Scientist: The surface I'm asking about is the active-site face of thioredoxin from Blumeria hordei, with its short WCGPC motif and the loops beside it. A nanobody covers it in the starting model. Both chains are numbered sequentially, so the antibody numbers follow no special scheme.
The target sequence: MVIHTITSLDGYRELVRNHERVVVQFTADWCGPCKTIAPKLQELSEEFKNIHFTSANVDHSLDLCAEFNIKSIPSFIAVKNGNKNGHIVGGSYSSLRQIIEDLARP
The starting nanobody: QVQLVESGGRLVQTGGSLRLSCAASGDTDRINPMGWFRQAPGKEREFVAAITRRGGSTYYADSVAGRFTISRDNAKNTVALQMNSLKPEDTAIYYCAAIAKRVSPKAVLYWGQGTQVTVSS
What does the binder meet there?

Colleague: A mixed surface. W30, V58, L62, C65 and A66 of the target offer greasy contact, while D10, D59 and D63 make part of it acidic. On the binder, N32 and P33 in CDR1 sit against D59. In CDR2, A50 lies on L62, T52 on H60, and Y59 on H60 and D63. CDR3 supplies I99, K101, P105, A107 and L109. One awkward spot is binder D62, close to the like-charged D10. Everything here is modelled, not measured: the structures are predictions, and each verdict on binding reflects how a structure prediction model rated the interface.

Scientist: Take G55→D first, in CDR2. G55 has no steady contact with the target. Does the substitution compromise recognition?

Colleague: Yes, recognition is predicted to be compromised, so the starting design remains the reference. D55 isn't placed with confidence, so the contacts don't explain the loss. One possibility is that another negative charge is unwelcome near an acidic surface.

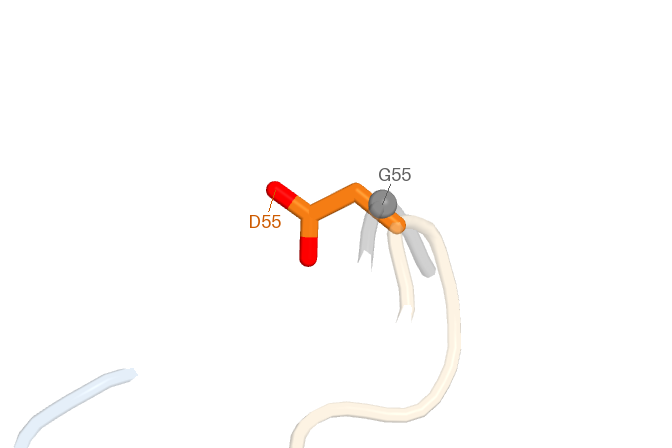
G55→D in close-up, with the old side chain in gray and the new one in orange; no target residue is close enough to be drawn. Only one of the repeated predictions is pictured each time, with dashes for its possible hydrogen bonds; the text follows the consensus of the predictions, so the two can differ.

Scientist: Next is L109→I in CDR3, where L109 rests against A66 of the target. Could you give me your verdict: a help, a hindrance, or neither for binding?

Colleague: Neither, really, by the prediction, and the reference stays as it is. I109 still lies against A66 and also reaches C65. The two side chains are similar in size and equally greasy, which probably explains the tie.

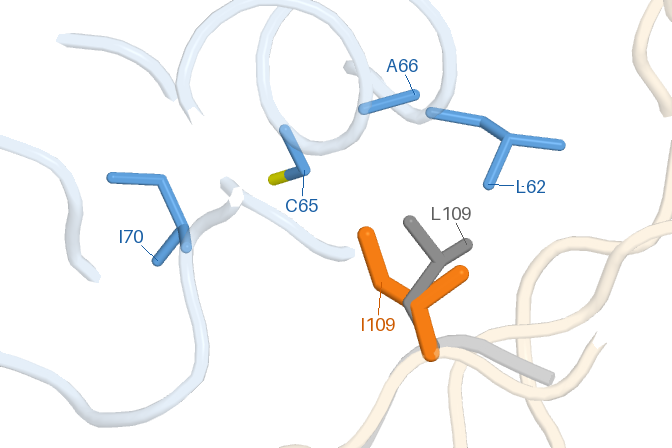
L109→I in close-up, with target residues L62, C65, A66 and I70.

Scientist: The next design makes two substitutions in CDR3 together, I99→L and P105→N. I99 touches L62 and C65. P105 sits against I73 and shares a backbone-to-backbone hydrogen bond with it. Compared with the reference, is binding improved?

Colleague: Yes, predicted binding improves, and this pair becomes the new reference. L99 now meets V58 and C65. N105 moves against P33 and keeps the backbone bond with I73, while A107 loses its contact with W30. Both new side chains seem to suit their surroundings, one greasy and one polar, but nothing here separates their contributions.

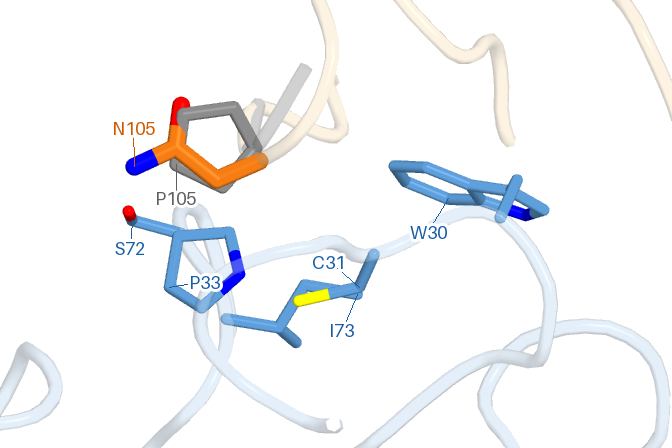
P105→N in close-up, with target residues W30, C31, P33, S72 and I73.

Scientist: Now K101→R, also in CDR3. K101 lies against W30 of the target. Does swapping it compromise recognition?

Colleague: No, predicted recognition is unaffected, and the reference keeps K101. R101 lies against W30 just as the lysine does. Both are long and positively charged, so the likeness in chemistry probably accounts for the result.

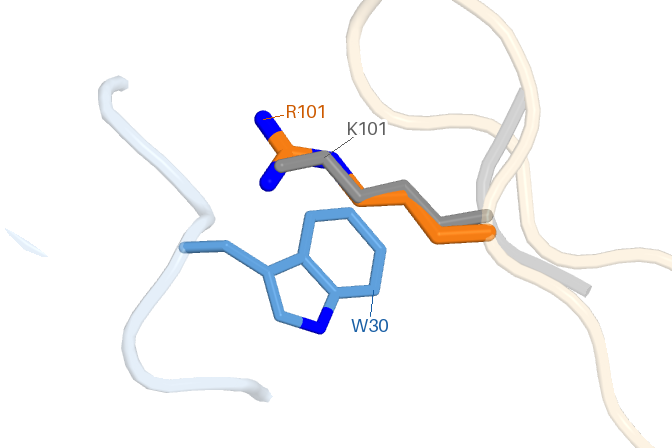
K101→R in close-up, with target residue W30.

Scientist: Then K106→N, further along the same loop. K106 only grazes W30, K71 and S72. What's the verdict: help, hindrance or neither?

Colleague: A hindrance, according to the model, so K106 stays in the reference. N106 does form a hydrogen bond to S72, yet that doesn't rescue the design. Perhaps the shorter, uncharged side chain can't stand in for the lysine, although the contacts don't show what is lost.

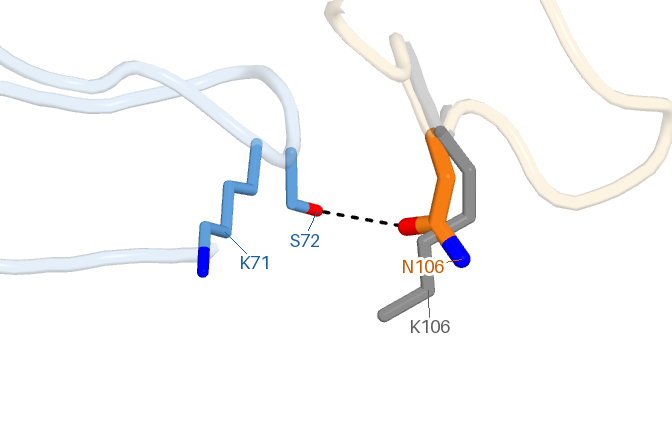
K106→N in close-up, with target residues K71 and S72.

Scientist: Let's move to CDR1 and N32→R. N32 rests against D59 of the target. Set against the reference, does this version bind better?

Colleague: Yes, predicted binding is far better, and R32 is carried forward. It stays against D59 and adds a salt bridge to it. Nearby, Y59 of the binder exchanges its hydrogen bonds to the backbone of H60 and L62 for one to the H60 side chain, and it now touches T7. The likely reason is charge: a positive side chain now faces a negative one.

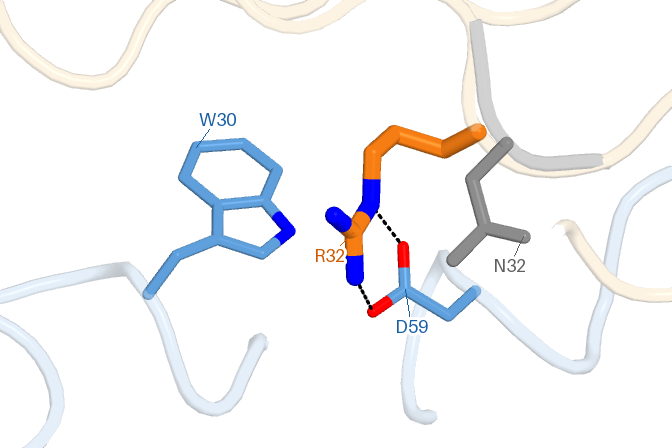
N32→R in close-up, with target residues W30 and D59.

Scientist: G55→D again, this time on the reference that carries R32. G55 still has no steady contact. Is recognition compromised here?

Colleague: Yes, the prediction again has recognition compromised, and G55 is kept. D55 finds no steady contact either, but Y59 loses its touch on T7 and its hydrogen bond to H60. The same tentative reason fits, an extra negative charge near an acidic surface.

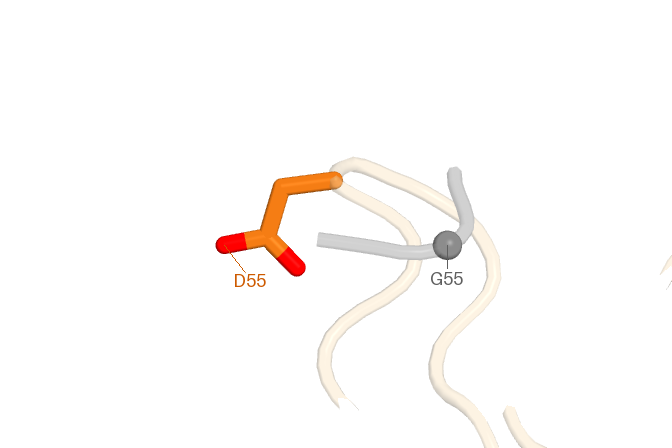
G55→D in close-up, with the old binder laid onto the new pose; no target residue is close enough to be drawn.

Scientist: And K101→R on this newer reference? K101 is still against W30. A help, a hindrance, or neither?

Colleague: Neither, as predicted, so the reference is unchanged. R101 keeps the contact with W30. As before, one long, positive side chain seems to do the job of the other.

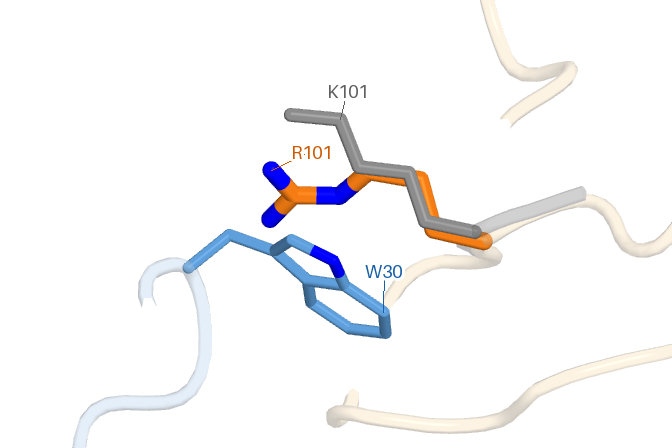
K101→R in close-up, with target residue W30.

Scientist: Back to CDR1 for P33→M. P33 touches D59 of the target. How does binding compare with the reference?

Colleague: It declines, and by a large margin in the prediction, so P33 stays. On paper M33 touches more, reaching D59, H60 and L62, while Y59 loses T7. The longer side chain may crowd its neighbours, but the contacts leave most of this drop unexplained.

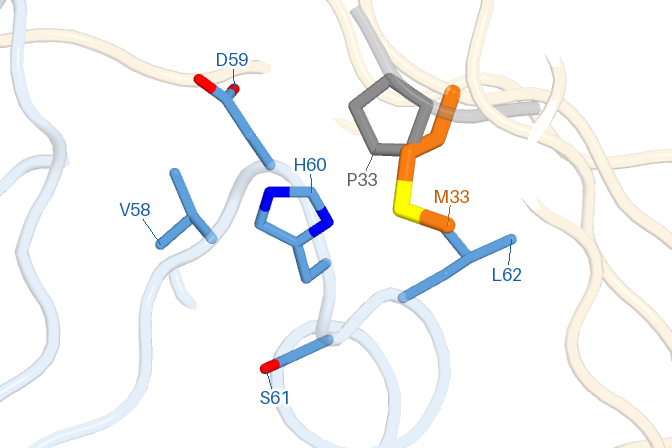
P33→M in close-up, with target residues V58, D59, H60, S61 and L62.

Scientist: Here is another pair: G35→Y in CDR1 with T52→N in CDR2. G35 just brushes L62, and T52 sits against H60. Do they compromise recognition?

Colleague: Yes, severely, by the model's reckoning, and neither is carried forward. Neither Y35 nor N52 is placed with confidence. A large aromatic side chain where there was none is a plausible culprit, but this design alone can't say which substitution does the harm.

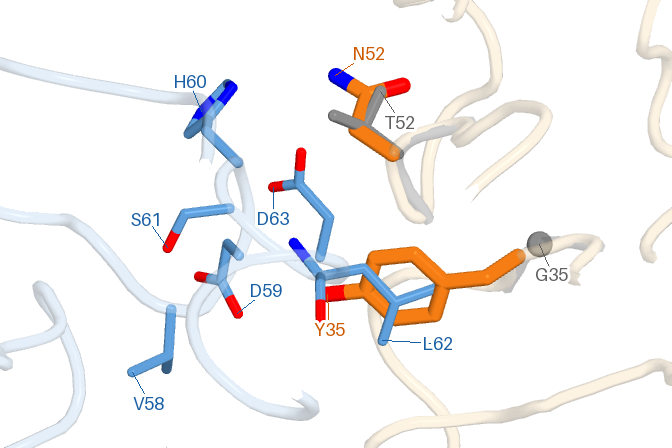
T52→N and G35→Y in close-up, with the variant laid onto the earlier design's pose and target residues V58, D59, H60, S61, L62 and D63.

Scientist: Then consider G35→I by itself, with T52 left alone. G35 has the same light brush with L62. Would you call it a help, a hindrance, or neither?

Colleague: A hindrance, and a large one in the prediction, so the glycine stays. I35 isn't confidently placed either. Since isoleucine isn't aromatic, bulk of any kind looks like the problem at 35. That makes G35→Y a likely contributor to the previous loss, while the part played by T52→N stays open.

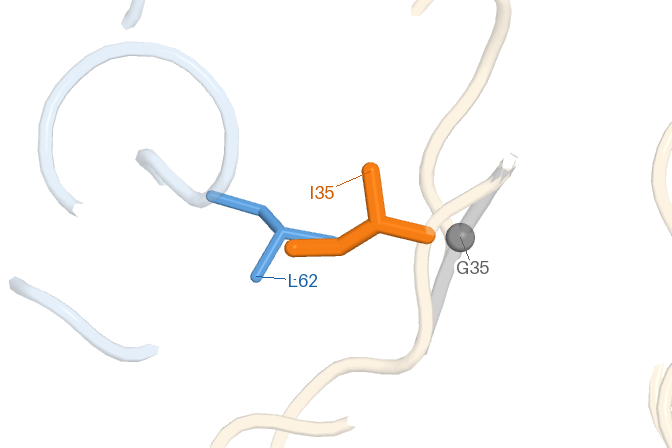
G35→I in close-up, with the variant laid onto the earlier design's pose and target residue L62.

Scientist: On to L99→P in CDR3. L99 touches V58 and C65 of the target. Is binding any better than the reference's?

Colleague: No, predicted binding falls far below it, and L99 remains. P99 has no reliable position in the model. Its smaller side chain probably can't cover the greasy spot that leucine covers, and isoleucine before it.

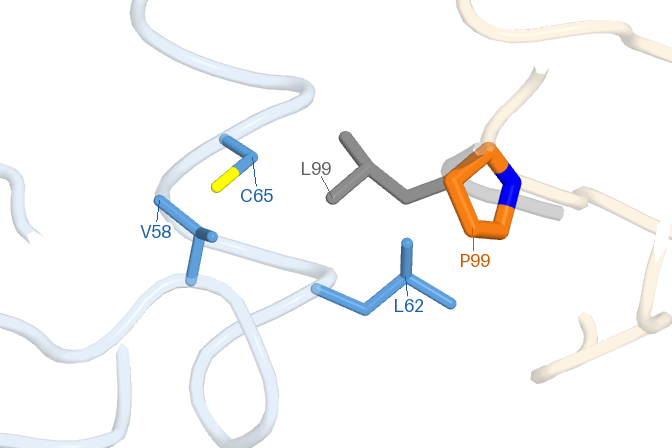
L99→P in close-up, with the variant laid onto the earlier design's pose and target residues V58, L62 and C65.

Scientist: What about K106→R? K106 still only grazes W30, K71 and S72. Does recognition suffer?

Colleague: No, it is predicted to hold steady, and the reference keeps its lysine. R106 grazes the same three residues. Length and positive charge are both preserved, which may be why this differs from the asparagine at the same position.

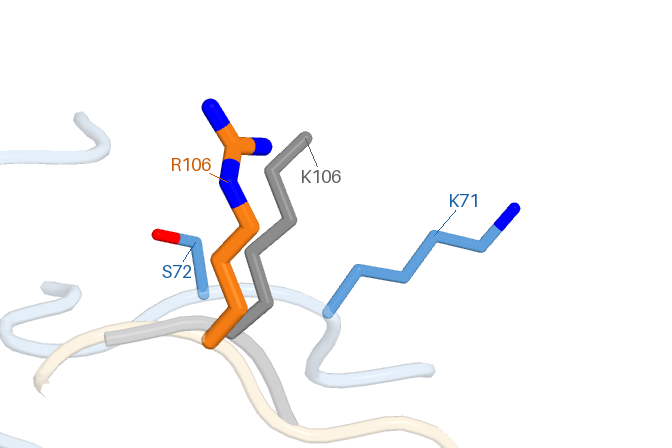
K106→R in close-up, with target residues K71 and S72.

Scientist: Now both CDR3 lysines change at once, K101→L and K106→M. K101 lies against W30, and K106 makes those same light contacts. Help, hindrance, or neither?

Colleague: A hindrance, with a large predicted loss, so both lysines stay. L101 still lies against W30, and M106 grazes K71 and S72. Further away, R32 no longer rests against D59, and Y59 leaves T7. Losing two positive charges beside an acidic surface is a reasonable suspect, since arginine is tolerated at either position, but the two losses can't be told apart.

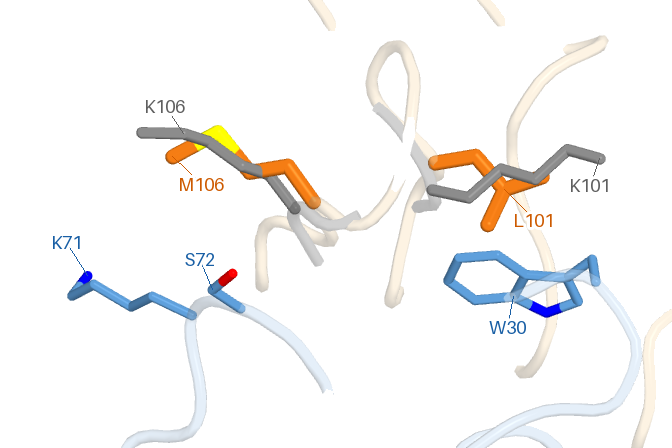
K106→M and K101→L in close-up, with target residues W30, K71 and S72.

Scientist: Next, N105→H. N105 touches C31, P33 and I73 of the target and shares the backbone hydrogen bond with I73. Does binding improve on the reference?

Colleague: It is on a par, as far as the model can tell, and N105 stays. H105 sits against P33, keeps the backbone bond with I73, and its own backbone adds a hydrogen bond to S72. Both side chains are polar, so the spot may simply accept either.

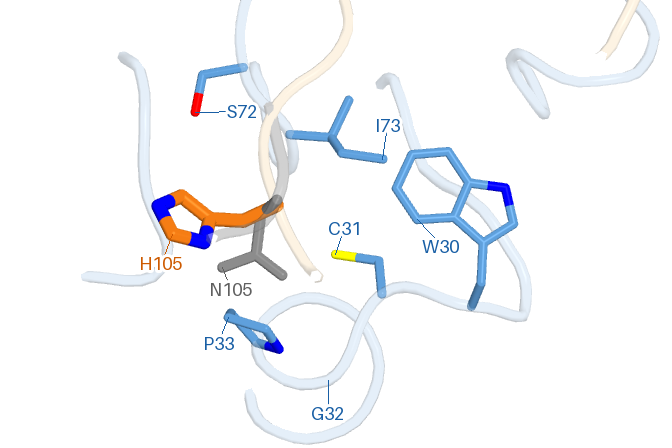
N105→H in close-up, with target residues W30, C31, G32, P33, S72 and I73.

Scientist: And A107→L? In the reference, A107 has only its backbone-to-backbone hydrogen bond with K71. Is recognition compromised?

Colleague: No, recognition is predicted to improve, and L107 joins the reference. The backbone bond survives, and the side chain now reaches W30, V58 and K71. P33 gains L62, while R32 and F37 give up their contacts with D59 and D63. A larger greasy side chain probably covers surface that alanine is too small to reach.

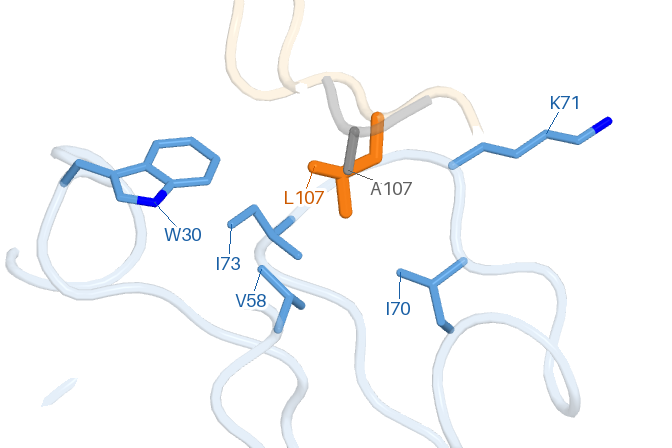
A107→L in close-up, with target residues W30, V58, I70, K71 and I73.

Scientist: So which design ends up best overall?

Colleague: That last one, carrying N32→R, I99→L, P105→N and A107→L. It is predicted to bind far better than the start, with a confidently modelled interface in which R32 keeps its salt bridge to D59.
The final nanobody: QVQLVESGGRLVQTGGSLRLSCAASGDTDRIRPMGWFRQAPGKEREFVAAITRRGGSTYYADSVAGRFTISRDNAKNTVALQMNSLKPEDTAIYYCAALAKRVSNKLVLYWGQGTQVTVSS

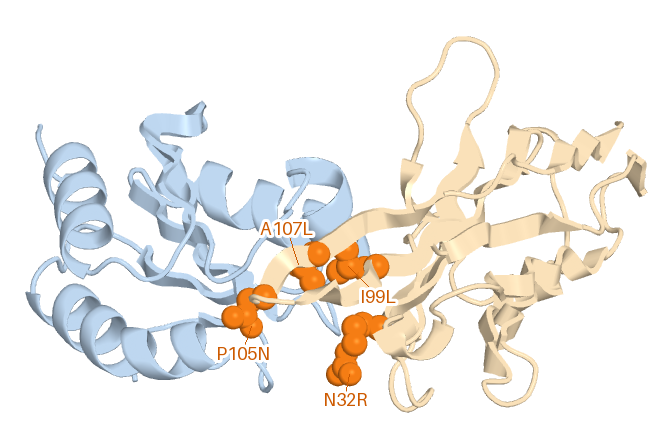
The whole final complex, with the target in pale blue, the binder in pale orange, and the side chains that differ from the start as orange spheres.

Scientist: What does this target want from a binder, then?

Colleague: The predictions favor a positive side chain at 32, facing D59. They favor greasy ones in CDR3: leucine at 107 over W30 and V58, leucine or isoleucine at 109 on A66, and leucine at 99 by V58 and C65. Isoleucine also serves at 99 in the start, but proline does not. At 105, asparagine and histidine look equivalent; whether either beats proline is unsettled, because that change came with I99→L.

Lysine or arginine suits 101, beside W30, and 106, near S72. Asparagine at 106 is predicted to hurt, and removing both charges hurts badly, though the share of each is unknown. Keep P33, since methionine fares much worse despite touching more.

As for what to avoid, the model disfavors bulk at 35 and aspartate at 55. T52→N is never tested alone, so 52 stays open. So does D62, still near the like-charged D10 and never varied. The wider lesson is that a longer list of contacts doesn't guarantee a better prediction; charge and size have to suit the spot.